Biochemist: The target is an M48 family metallopeptidase from Bacteroidota: MSREVNNQCHGKKDGERVIRKWFREKAKHHFENILETTFPKFKKYSVPFPELSIRQMPTRWGSCTPKGKVILNLELVKAPKGCIEYVIIHELCHLIEHNHTKAFYDLQETIFPEWKKWKERLEYQLV

The starting nanobody, numbered sequentially like the target, is: QVQLQESGGGLVQAGGSLRLSCAASGSTFSDFYVGWYRQAPGKLRELVAAIFTNGNTIYADSVKGRFTISRDNAKNTVYLQMNSLKAEDTAVYYCNAYERLRSTGSNYWGQGTQVTVSS

Modelled complex:
């Protein structure tokens, strides 16, 4: 289960649906590019390529469903690449270690030794 | 809707070769991650090889140097060339594809093709 991070709400007017759809599609392609560069780090665990979707979430940067779907916050697109890599890798680790145990953090550390740096930077990005 | 069809499996002698095909209908494969997975009886499914939209490839250590994944965009097909086959390569081989052009990422699996390597 991902650690909750309280996002500042940003209100968008409901009348801009076409622009919001285009923005989501651009964000999804950006995240997919990064996912493709990070997924090879997981080859030995034989996980399938995850389904990826984008949502605007008030309290989380990402999540992983029990069926292995990765959901990323739209606001994450504004973060530096390393922050996006951190969130993607964190959620991919849930395909292997479901709970935030020592085993999960050992796995995350193995895959992405710099994860603490990027997690901290992401927390400052909320401002 | 994308549908995947694997073909090219069969019975082959150890040391022989096979070429598996994964053909897509309903979309263009150039915008897809494509991975080959295999599952032997009583074993967990394992990743064999994958090709990414940027052309990069990865291989399981057990097949590196013997298998080659490639893409033919004109035929909308991804191939797995399997050389120097061994008994331990016996499995059902599945094609997995992720389509990037959808607003929500979509993941597809084929029905599988049997590869049997006899000694």
């Amino acid at each position: 289960m991902s650690r909750e991070v309280n996002n500042q709400c940003h209100g968008k007017k409901d009348g801009e649906r076409v622009i919001r759809k285009w923005f989501r599609e651009k964000a999804k392609h950006h995240f997919e590019n990064i996912l493709e560069t990070t997924f090879p780090k997981f080859k030995k665990y034989s996980v399938p390529f995850p389904e990826l979707s984008i949502r605007q979430m008030p309290t989380r940067w990402g999540s992983c469903t029990p069926k292995g779907k990765v959901i990323l916050n739209l606001e994450l697109v504004k973060a530096p690449k390393g922050c996006i890599e951190y969130v993607i890798i964190h959620e991919l680790c849930h395909l292997i270690e479901h709970n935030h145990t020592k085993a999960f953090y050992d796995l995350q550390e193995t895959i992405f030794p710099e994860w603490k740096k990027w997690k901290e930077r992401l927390e400052y990005q909320l401002v | 809707q994308v549908q995947l069809q694997e073909s090219g499996g069969g019975l082959v002698q150890a040391g022989g070769s096979l070429r598996l095909s994964c053909a897509a209908s309903g979309s263009t494969f150039s915008d897809f991650y494509v991975g080959w997975y295999r599952q032997a009886p009583g074993k967990l499914r394992e990743l064999v090889a994958a090709i990414f939209t940027n052309g990069n490839t990865i291989y399981a250590d057990s097949v590196k140097g013997r298998f080659t994944i490639s893409r033919d965009n004109a035929k909308n097909t991804v191939y797995l060339q399997m050389n120097s086959l061994k008994a331990e390569d016996t499995a059902v081989y599945y094609c997995n594809a992720y389509e990037r052009l959808r607003s929500t990422g979509s993941n597809y699996w084929g029905q599988g093709t049997q590869v049997t390597v006899s000694s």

Structural biologist: All structures and outcomes here come from computation, not experiment.

Biochemist: The first trial pairs p.Phe52Leu with p.Ser103Glu. The binder's Phe52, in CDR2, rests against target Glu36, Phe39 and Pro40, while Ser103 in CDR3 grazes Lys28. Does this raise, lower or preserve binding?

Structural biologist: It lowers predicted binding sharply. No reliable bound arrangement emerges, so there are no new contacts to read and neither mutation can be singled out.

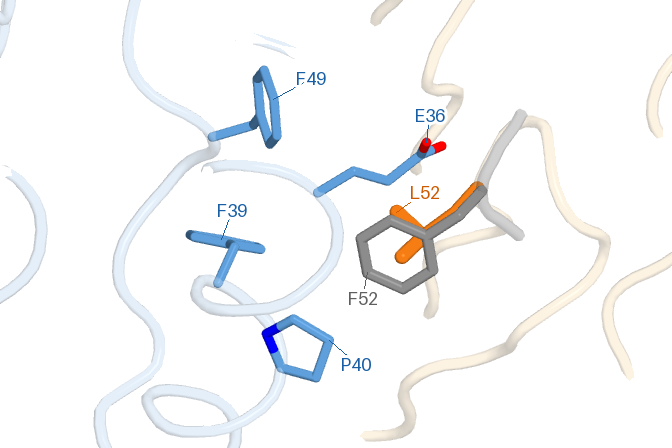
The p.Phe52Leu site near target Glu36, Phe39, Pro40 and Phe49, with the old side chain gray, the new one orange and target residues blue. These views use one predicted model apiece and draw its polar contacts as dashes; the text goes by what most predictions agree on, which may be fewer bonds.

Biochemist: The binder's Asn107, in CDR3, hydrogen-bonds to the backbone of target Phe49. Is p.Asn107Thr an improvement?

Structural biologist: Yes, a predicted improvement, and it becomes the reference. Thr107 trades that bond for packing against target Glu51, and the binder's Tyr98 gains contact with target Leu52. A compact, branched side chain may fit better beside this strand.

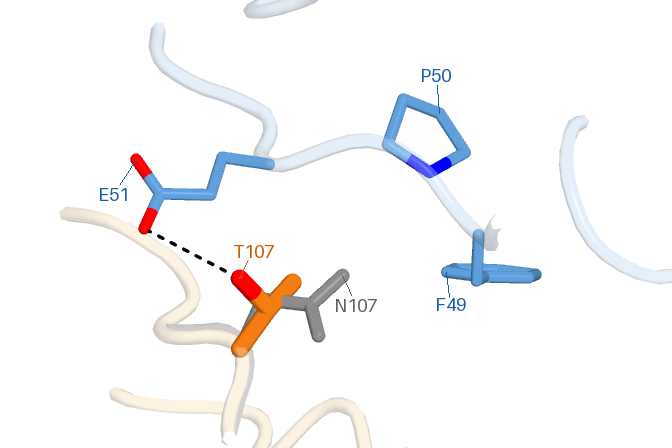
Close-up of p.Asn107Thr with target Phe49, Pro50 and Glu51.

Biochemist: Next come p.Asn56Ala and p.Thr104Asp. Asn56 in CDR2 has no lasting target contact; Thr104 in CDR3 hydrogen-bonds to the target's Leu52 backbone. Is the binder stickier?

Structural biologist: No, far less sticky in the prediction. Ala56 remains out of contact, and Asp104 only brushes target Lys28, Leu52, Ser53 and Arg55. In the framework, Tyr37 gains a bond to the target's Phe49 backbone but stops packing against its Val47, and Leu47 loses target Ser46. I suspect position 104, though this pair cannot establish that.

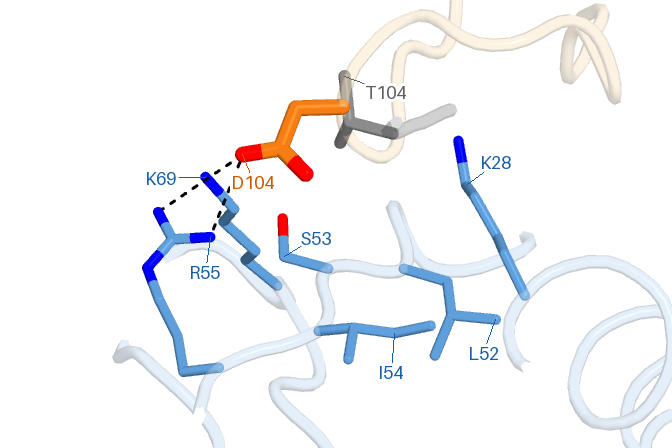
Close-up of p.Thr104Asp with target Lys28, Leu52, Ser53 and Arg55.

Biochemist: In CDR3, Tyr98 hydrogen-bonds to target Glu32 and lies against it, Phe49, Glu51 and Leu52. Arg102 touches target Glu25. Does p.Tyr98Trp with p.Arg102Gly make a poorer binder?

Structural biologist: Yes, a much poorer one, as modelled. Trp98 contacts target Glu32, Glu36 and Phe49, without the hydrogen bond. Gly102's backbone bonds to target Lys28, and the binder's Asp61 loses its salt bridge to Lys43. The missing hydroxyl could matter, as could glycine's flexibility.

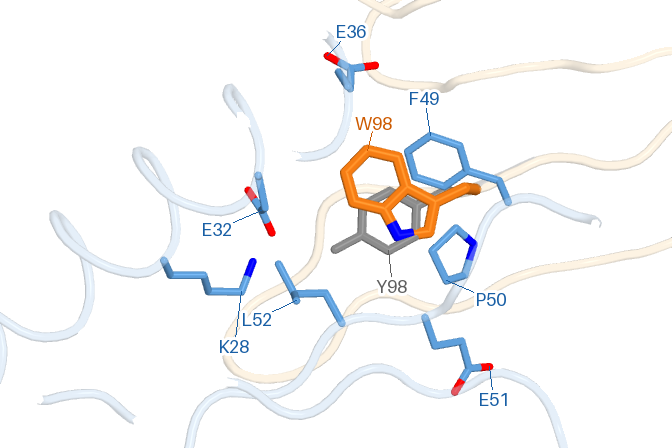
Close-up of p.Tyr98Trp with target Glu32, Glu36, Phe49, Glu51 and Leu52.

Biochemist: Take p.Thr104Asp alone, replacing the threonine bonded to the target's Leu52 backbone. Does it bind more tightly than the reference?

Structural biologist: No, computed binding is much weaker, so this mutation suffices to explain the earlier pair's fall. Asp104 forms a salt bridge with target Arg55, but the framework contacts with Val47 and Ser46 suffer again. Aspartate's carboxylate cannot donate a hydrogen bond as threonine does, and the whole binder may shift in response.

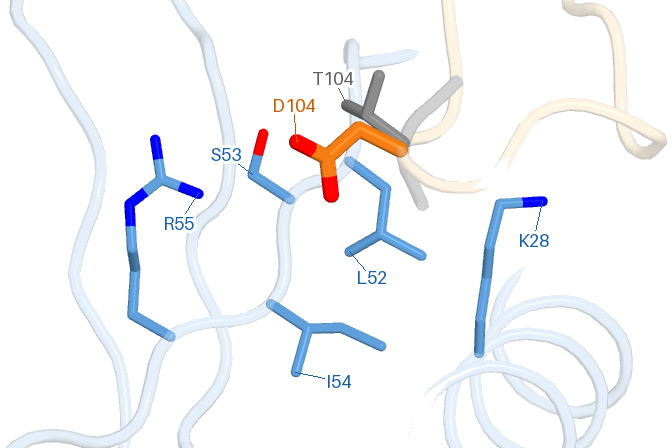
Close-up of p.Thr104Asp alone, with target Lys28, Leu52, Ser53 and Arg55.

Biochemist: The binder's Thr53, in CDR2, touches target Glu36 and hydrogen-bonds to it through backbone and side chain. Leu101 in CDR3 bonds through its backbone to target Lys28. Briefly, how does p.Thr53Ser with p.Leu101Gly change binding?

Structural biologist: It boosts predicted binding, giving a new reference. Ser53 keeps the Glu36 bonds, and Gly101's backbone bonds to target Glu32 instead. Tyr98 loses contact with target Glu51, and Gly105 its backbone pairing with target Leu52. Glycine may let the loop settle against the helix, but the credit cannot be divided.

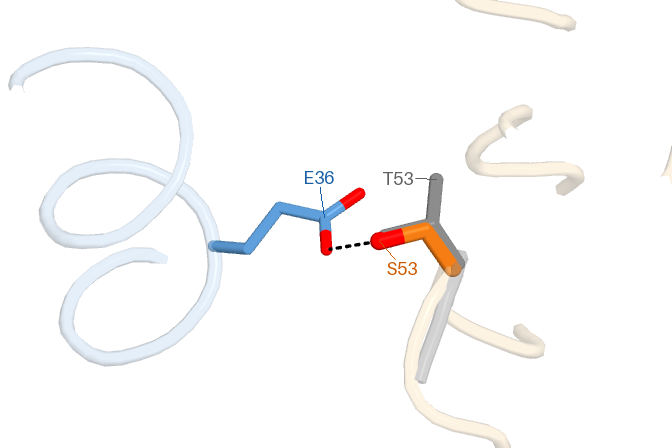
Close-up of p.Thr53Ser with target Glu36.

Biochemist: Consider p.Ser53Asp, replacing that serine bonded to target Glu36. Does binding rise, fall or hold?

Structural biologist: It falls steeply in the prediction. The hydrogen bonds give way to neighbouring negative charges, and repulsion probably displaces CDR2: the binder's Ile58 and Tyr59 both lose target Lys43.

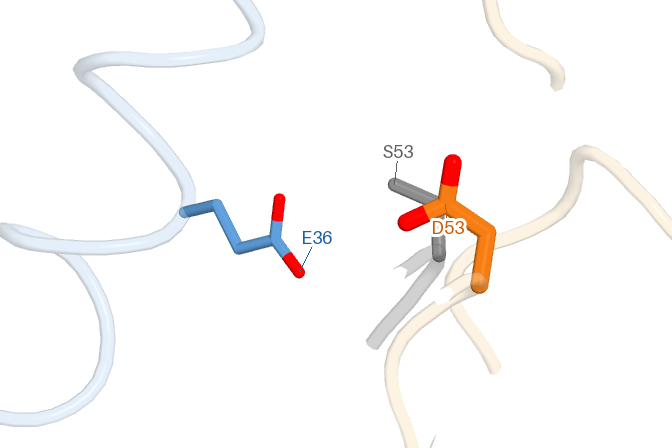
Close-up of p.Ser53Asp with target Glu36.

Biochemist: Is p.Asn56Asp an improvement, at the CDR2 position with no lasting target contact?

Structural biologist: No, it is predicted to be on par, so the reference stands. Asp56 also stays clear of the target, which probably explains why the charge is tolerated. Elsewhere, Ser106's backbone gains a bond to target Glu51, without evident benefit.

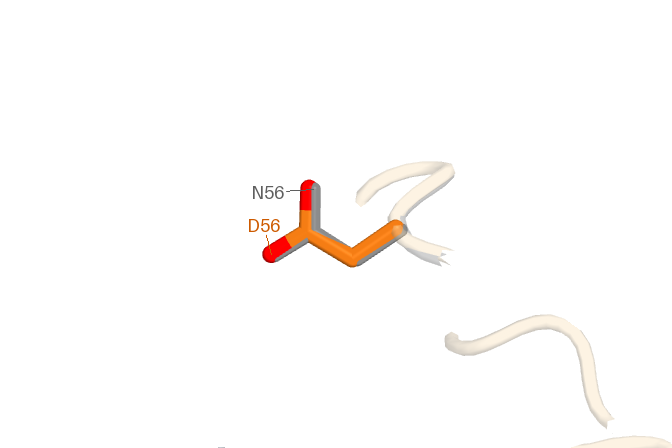
Close-up of p.Asn56Asp, with no target residue near enough to draw.

Biochemist: Now p.Phe52Leu comes with p.Tyr59Trp. Phe52 covers target Glu36, Phe39 and Pro40, and Tyr59's backbone bonds to target Lys43. Is this stickier?

Structural biologist: No, less sticky, as computed. Leu52 keeps only Glu36, and Trp59 merely skims Lys43. Leucine seems too small to span the hydrophobic patch, though either mutation could contribute.

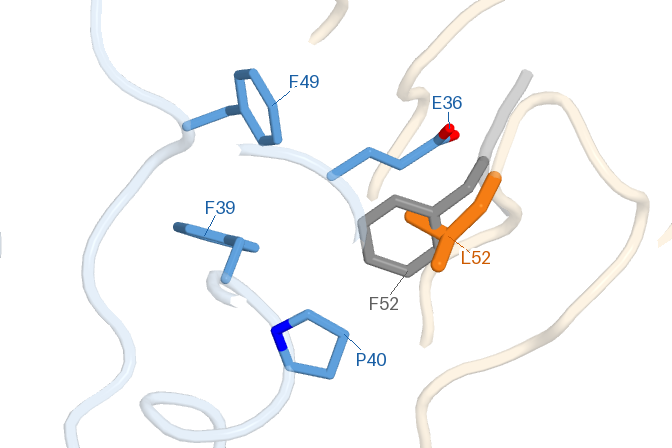
Close-up of p.Phe52Leu with target Glu36, Phe39, Pro40 and Phe49.

Biochemist: The binder's Thr107 leans on target Glu51. Is p.Thr107Ile a poorer binder?

Structural biologist: No, a predicted equivalent, and it is not kept. Ile107 spreads across target Phe49, Pro50 and Glu51, while the binder's Asn96 loses its bond to the Phe49 backbone. These changes may cancel, and threonine's hydroxyl looks dispensable.

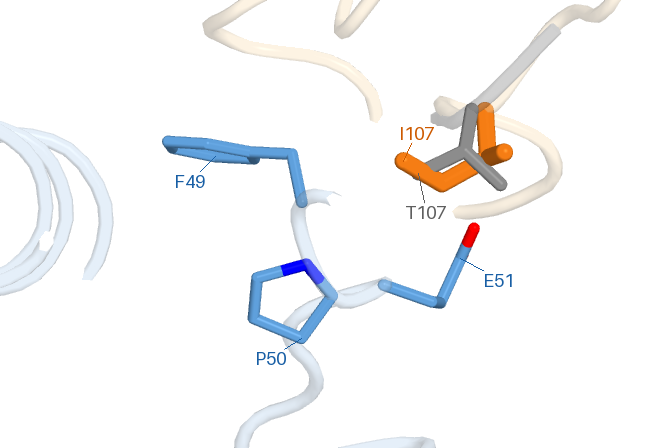
Close-up of p.Thr107Ile with target Phe49, Pro50 and Glu51.

Biochemist: Tyr33 in CDR1 nestles against target Phe39 and Phe49. Does p.Tyr33Trp bind more tightly?

Structural biologist: No, modelled binding is essentially unchanged, so tyrosine stays. Trp33 gives up Phe39 and touches target Glu32, Leu35, Glu36 and Phe49. The binder's Phe52 also reaches Phe49, and its Asn54 engages Glu36. The larger ring apparently fits, but the added contacts bring no net gain.

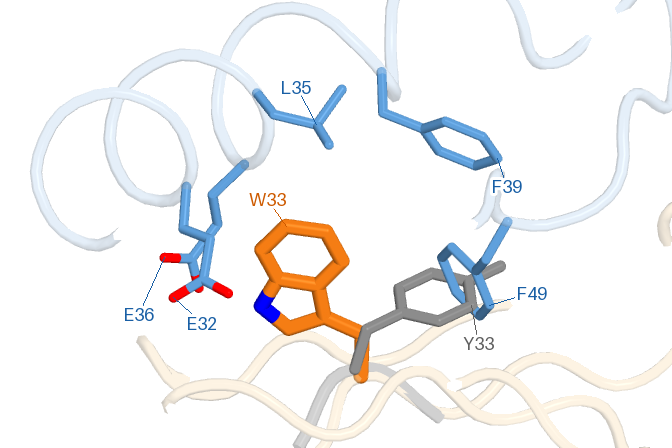
Close-up of p.Tyr33Trp with target Glu32, Leu35, Glu36, Phe39 and Phe49.

Biochemist: Briefly, what does p.Phe52His with p.Thr107Leu do? Phe52 sits on target Glu36, Phe39 and Pro40, and Thr107 on Glu51.

Structural biologist: It badly erodes predicted binding, leaving no trustworthy complex to inspect. Polar histidine may suit the hydrophobic patch poorly. Every variant lacking Phe52 fares worse, but each carries another mutation too.

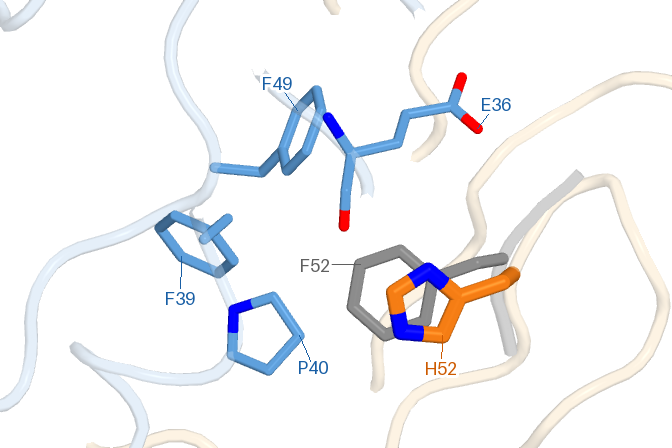
Close-up of p.Phe52His with target Glu36, Phe39, Pro40 and Phe49.

Biochemist: Consider p.Tyr33His with p.Ser103Gly. Tyr33 contacts target Phe39 and Phe49, and Ser103 just reaches target Lys28. Is binding raised, lowered or preserved?

Structural biologist: Greatly lowered, in the prediction. His33 touches target Glu36 and Phe49, and Gly103's backbone bonds to Lys28. Despite gains elsewhere, the binder's Tyr37 stops packing against target Val47 and Asn96 loses its Phe49 bond. Tryptophan also gives up Phe39, so histidine's smaller, more polar ring or a looser CDR3 seems a likelier cause.

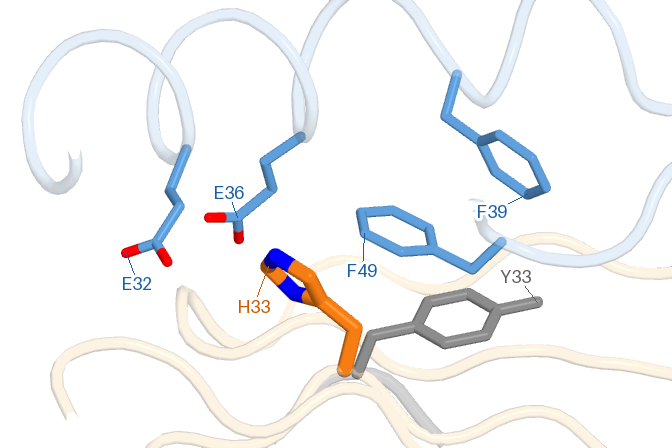
Close-up of p.Tyr33His with target Glu32, Glu36, Phe39 and Phe49.

Biochemist: Tyr98 hydrogen-bonds to target Glu32 and contacts it, Phe49 and Leu52; Gly101's backbone also bonds to Glu32. Does p.Tyr98Gln with p.Gly101Asn improve on the reference?

Structural biologist: No, it is a large predicted step backward. Gln98 touches target Phe49 and bonds to its backbone, but leaves Glu32 and Leu52. Asn101 keeps the Glu32 bond and adds one to target His29. The binder's Tyr37 moves from target Val47 to Phe49, and Tyr33 loses Phe39. Losing the ring may reseat the interface, though neither mutation is tested alone.

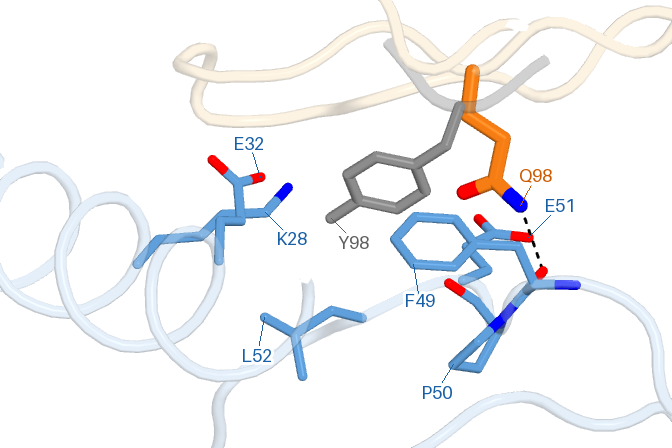
Close-up of p.Tyr98Gln with target Glu32, Phe49 and Leu52.

Biochemist: The binder's Ser53 bonds to target Glu36, and Ile58 in CDR2 lies against target Pro40 and Lys43. Does p.Ser53Thr with p.Ile58Phe make it stickier?

Structural biologist: No, far less sticky, as modelled. Thr53 keeps only its side-chain bond to Glu36, and Phe58 adds contact with target Phe39. The binder's Tyr33 shifts from Phe39 toward Glu32 and Glu36, and Tyr37 loses target Val47. The new ring may crowd its neighbours, but restoring threonine could also cost something.

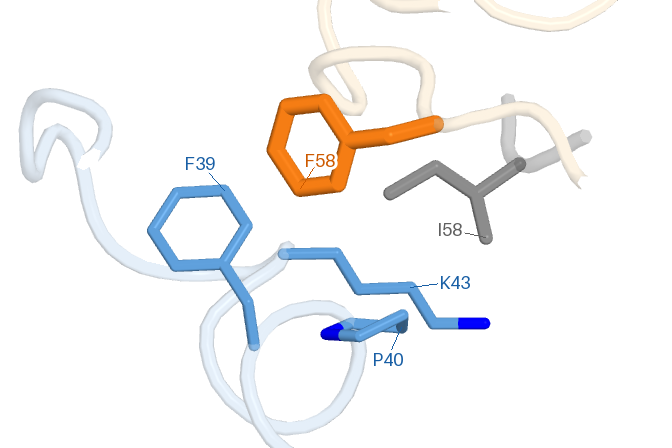
Close-up of p.Ile58Phe with target Phe39, Pro40 and Lys43.

Biochemist: Which design is best overall?

Structural biologist: The one carrying p.Thr53Ser, p.Leu101Gly and p.Asn107Thr. It is predicted to bind far better than the start, with a confidently modelled interface: QVQLQESGGGLVQAGGSLRLSCAASGSTFSDFYVGWYRQAPGKLRELVAAIFSNGNTIYADSVKGRFTISRDNAKNTVYLQMNSLKAEDTAVYYCNAYERGRSTGSTYWGQGTQVTVSS

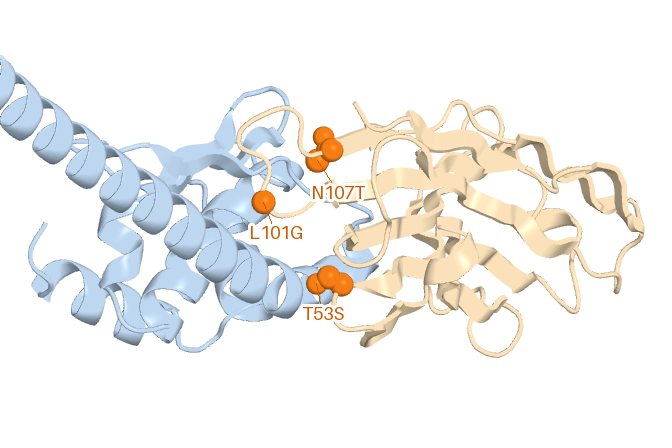
The final complex, with the target pale blue, the binder pale orange and side chains differing from the start as orange spheres.

Biochemist: So what does this target want from a binder?

Structural biologist: The predictions favor aromatic cover for target Phe39, Pro40 and Phe49: phenylalanine at binder position 52, tyrosine or tryptophan at 33, and tyrosine at 98, with isoleucine alongside at 58. The target's acidic Glu32 and Glu36 suit hydrogen-bond donors and positive charge, supplied by the binder's Ser53, Tyr98, Arg100 and Gly101 backbone. Position 107 takes threonine or isoleucine against target Glu51.

The framework contributes too. Tyr37, Leu47 and Trp109 hold the target's Ser46 to Pro48 loop, Asp61 pairs with target Lys43, and several large predicted drops coincide with Tyr37 slipping off Val47.

The predictions argue most directly against aspartate at binder positions 53 and 104, even where it makes a salt bridge, although position 56 tolerates it. Less certainly, since the evidence comes from paired mutations, they disfavor replacing Phe52 or Tyr98, shrinking Tyr33 or enlarging Ile58.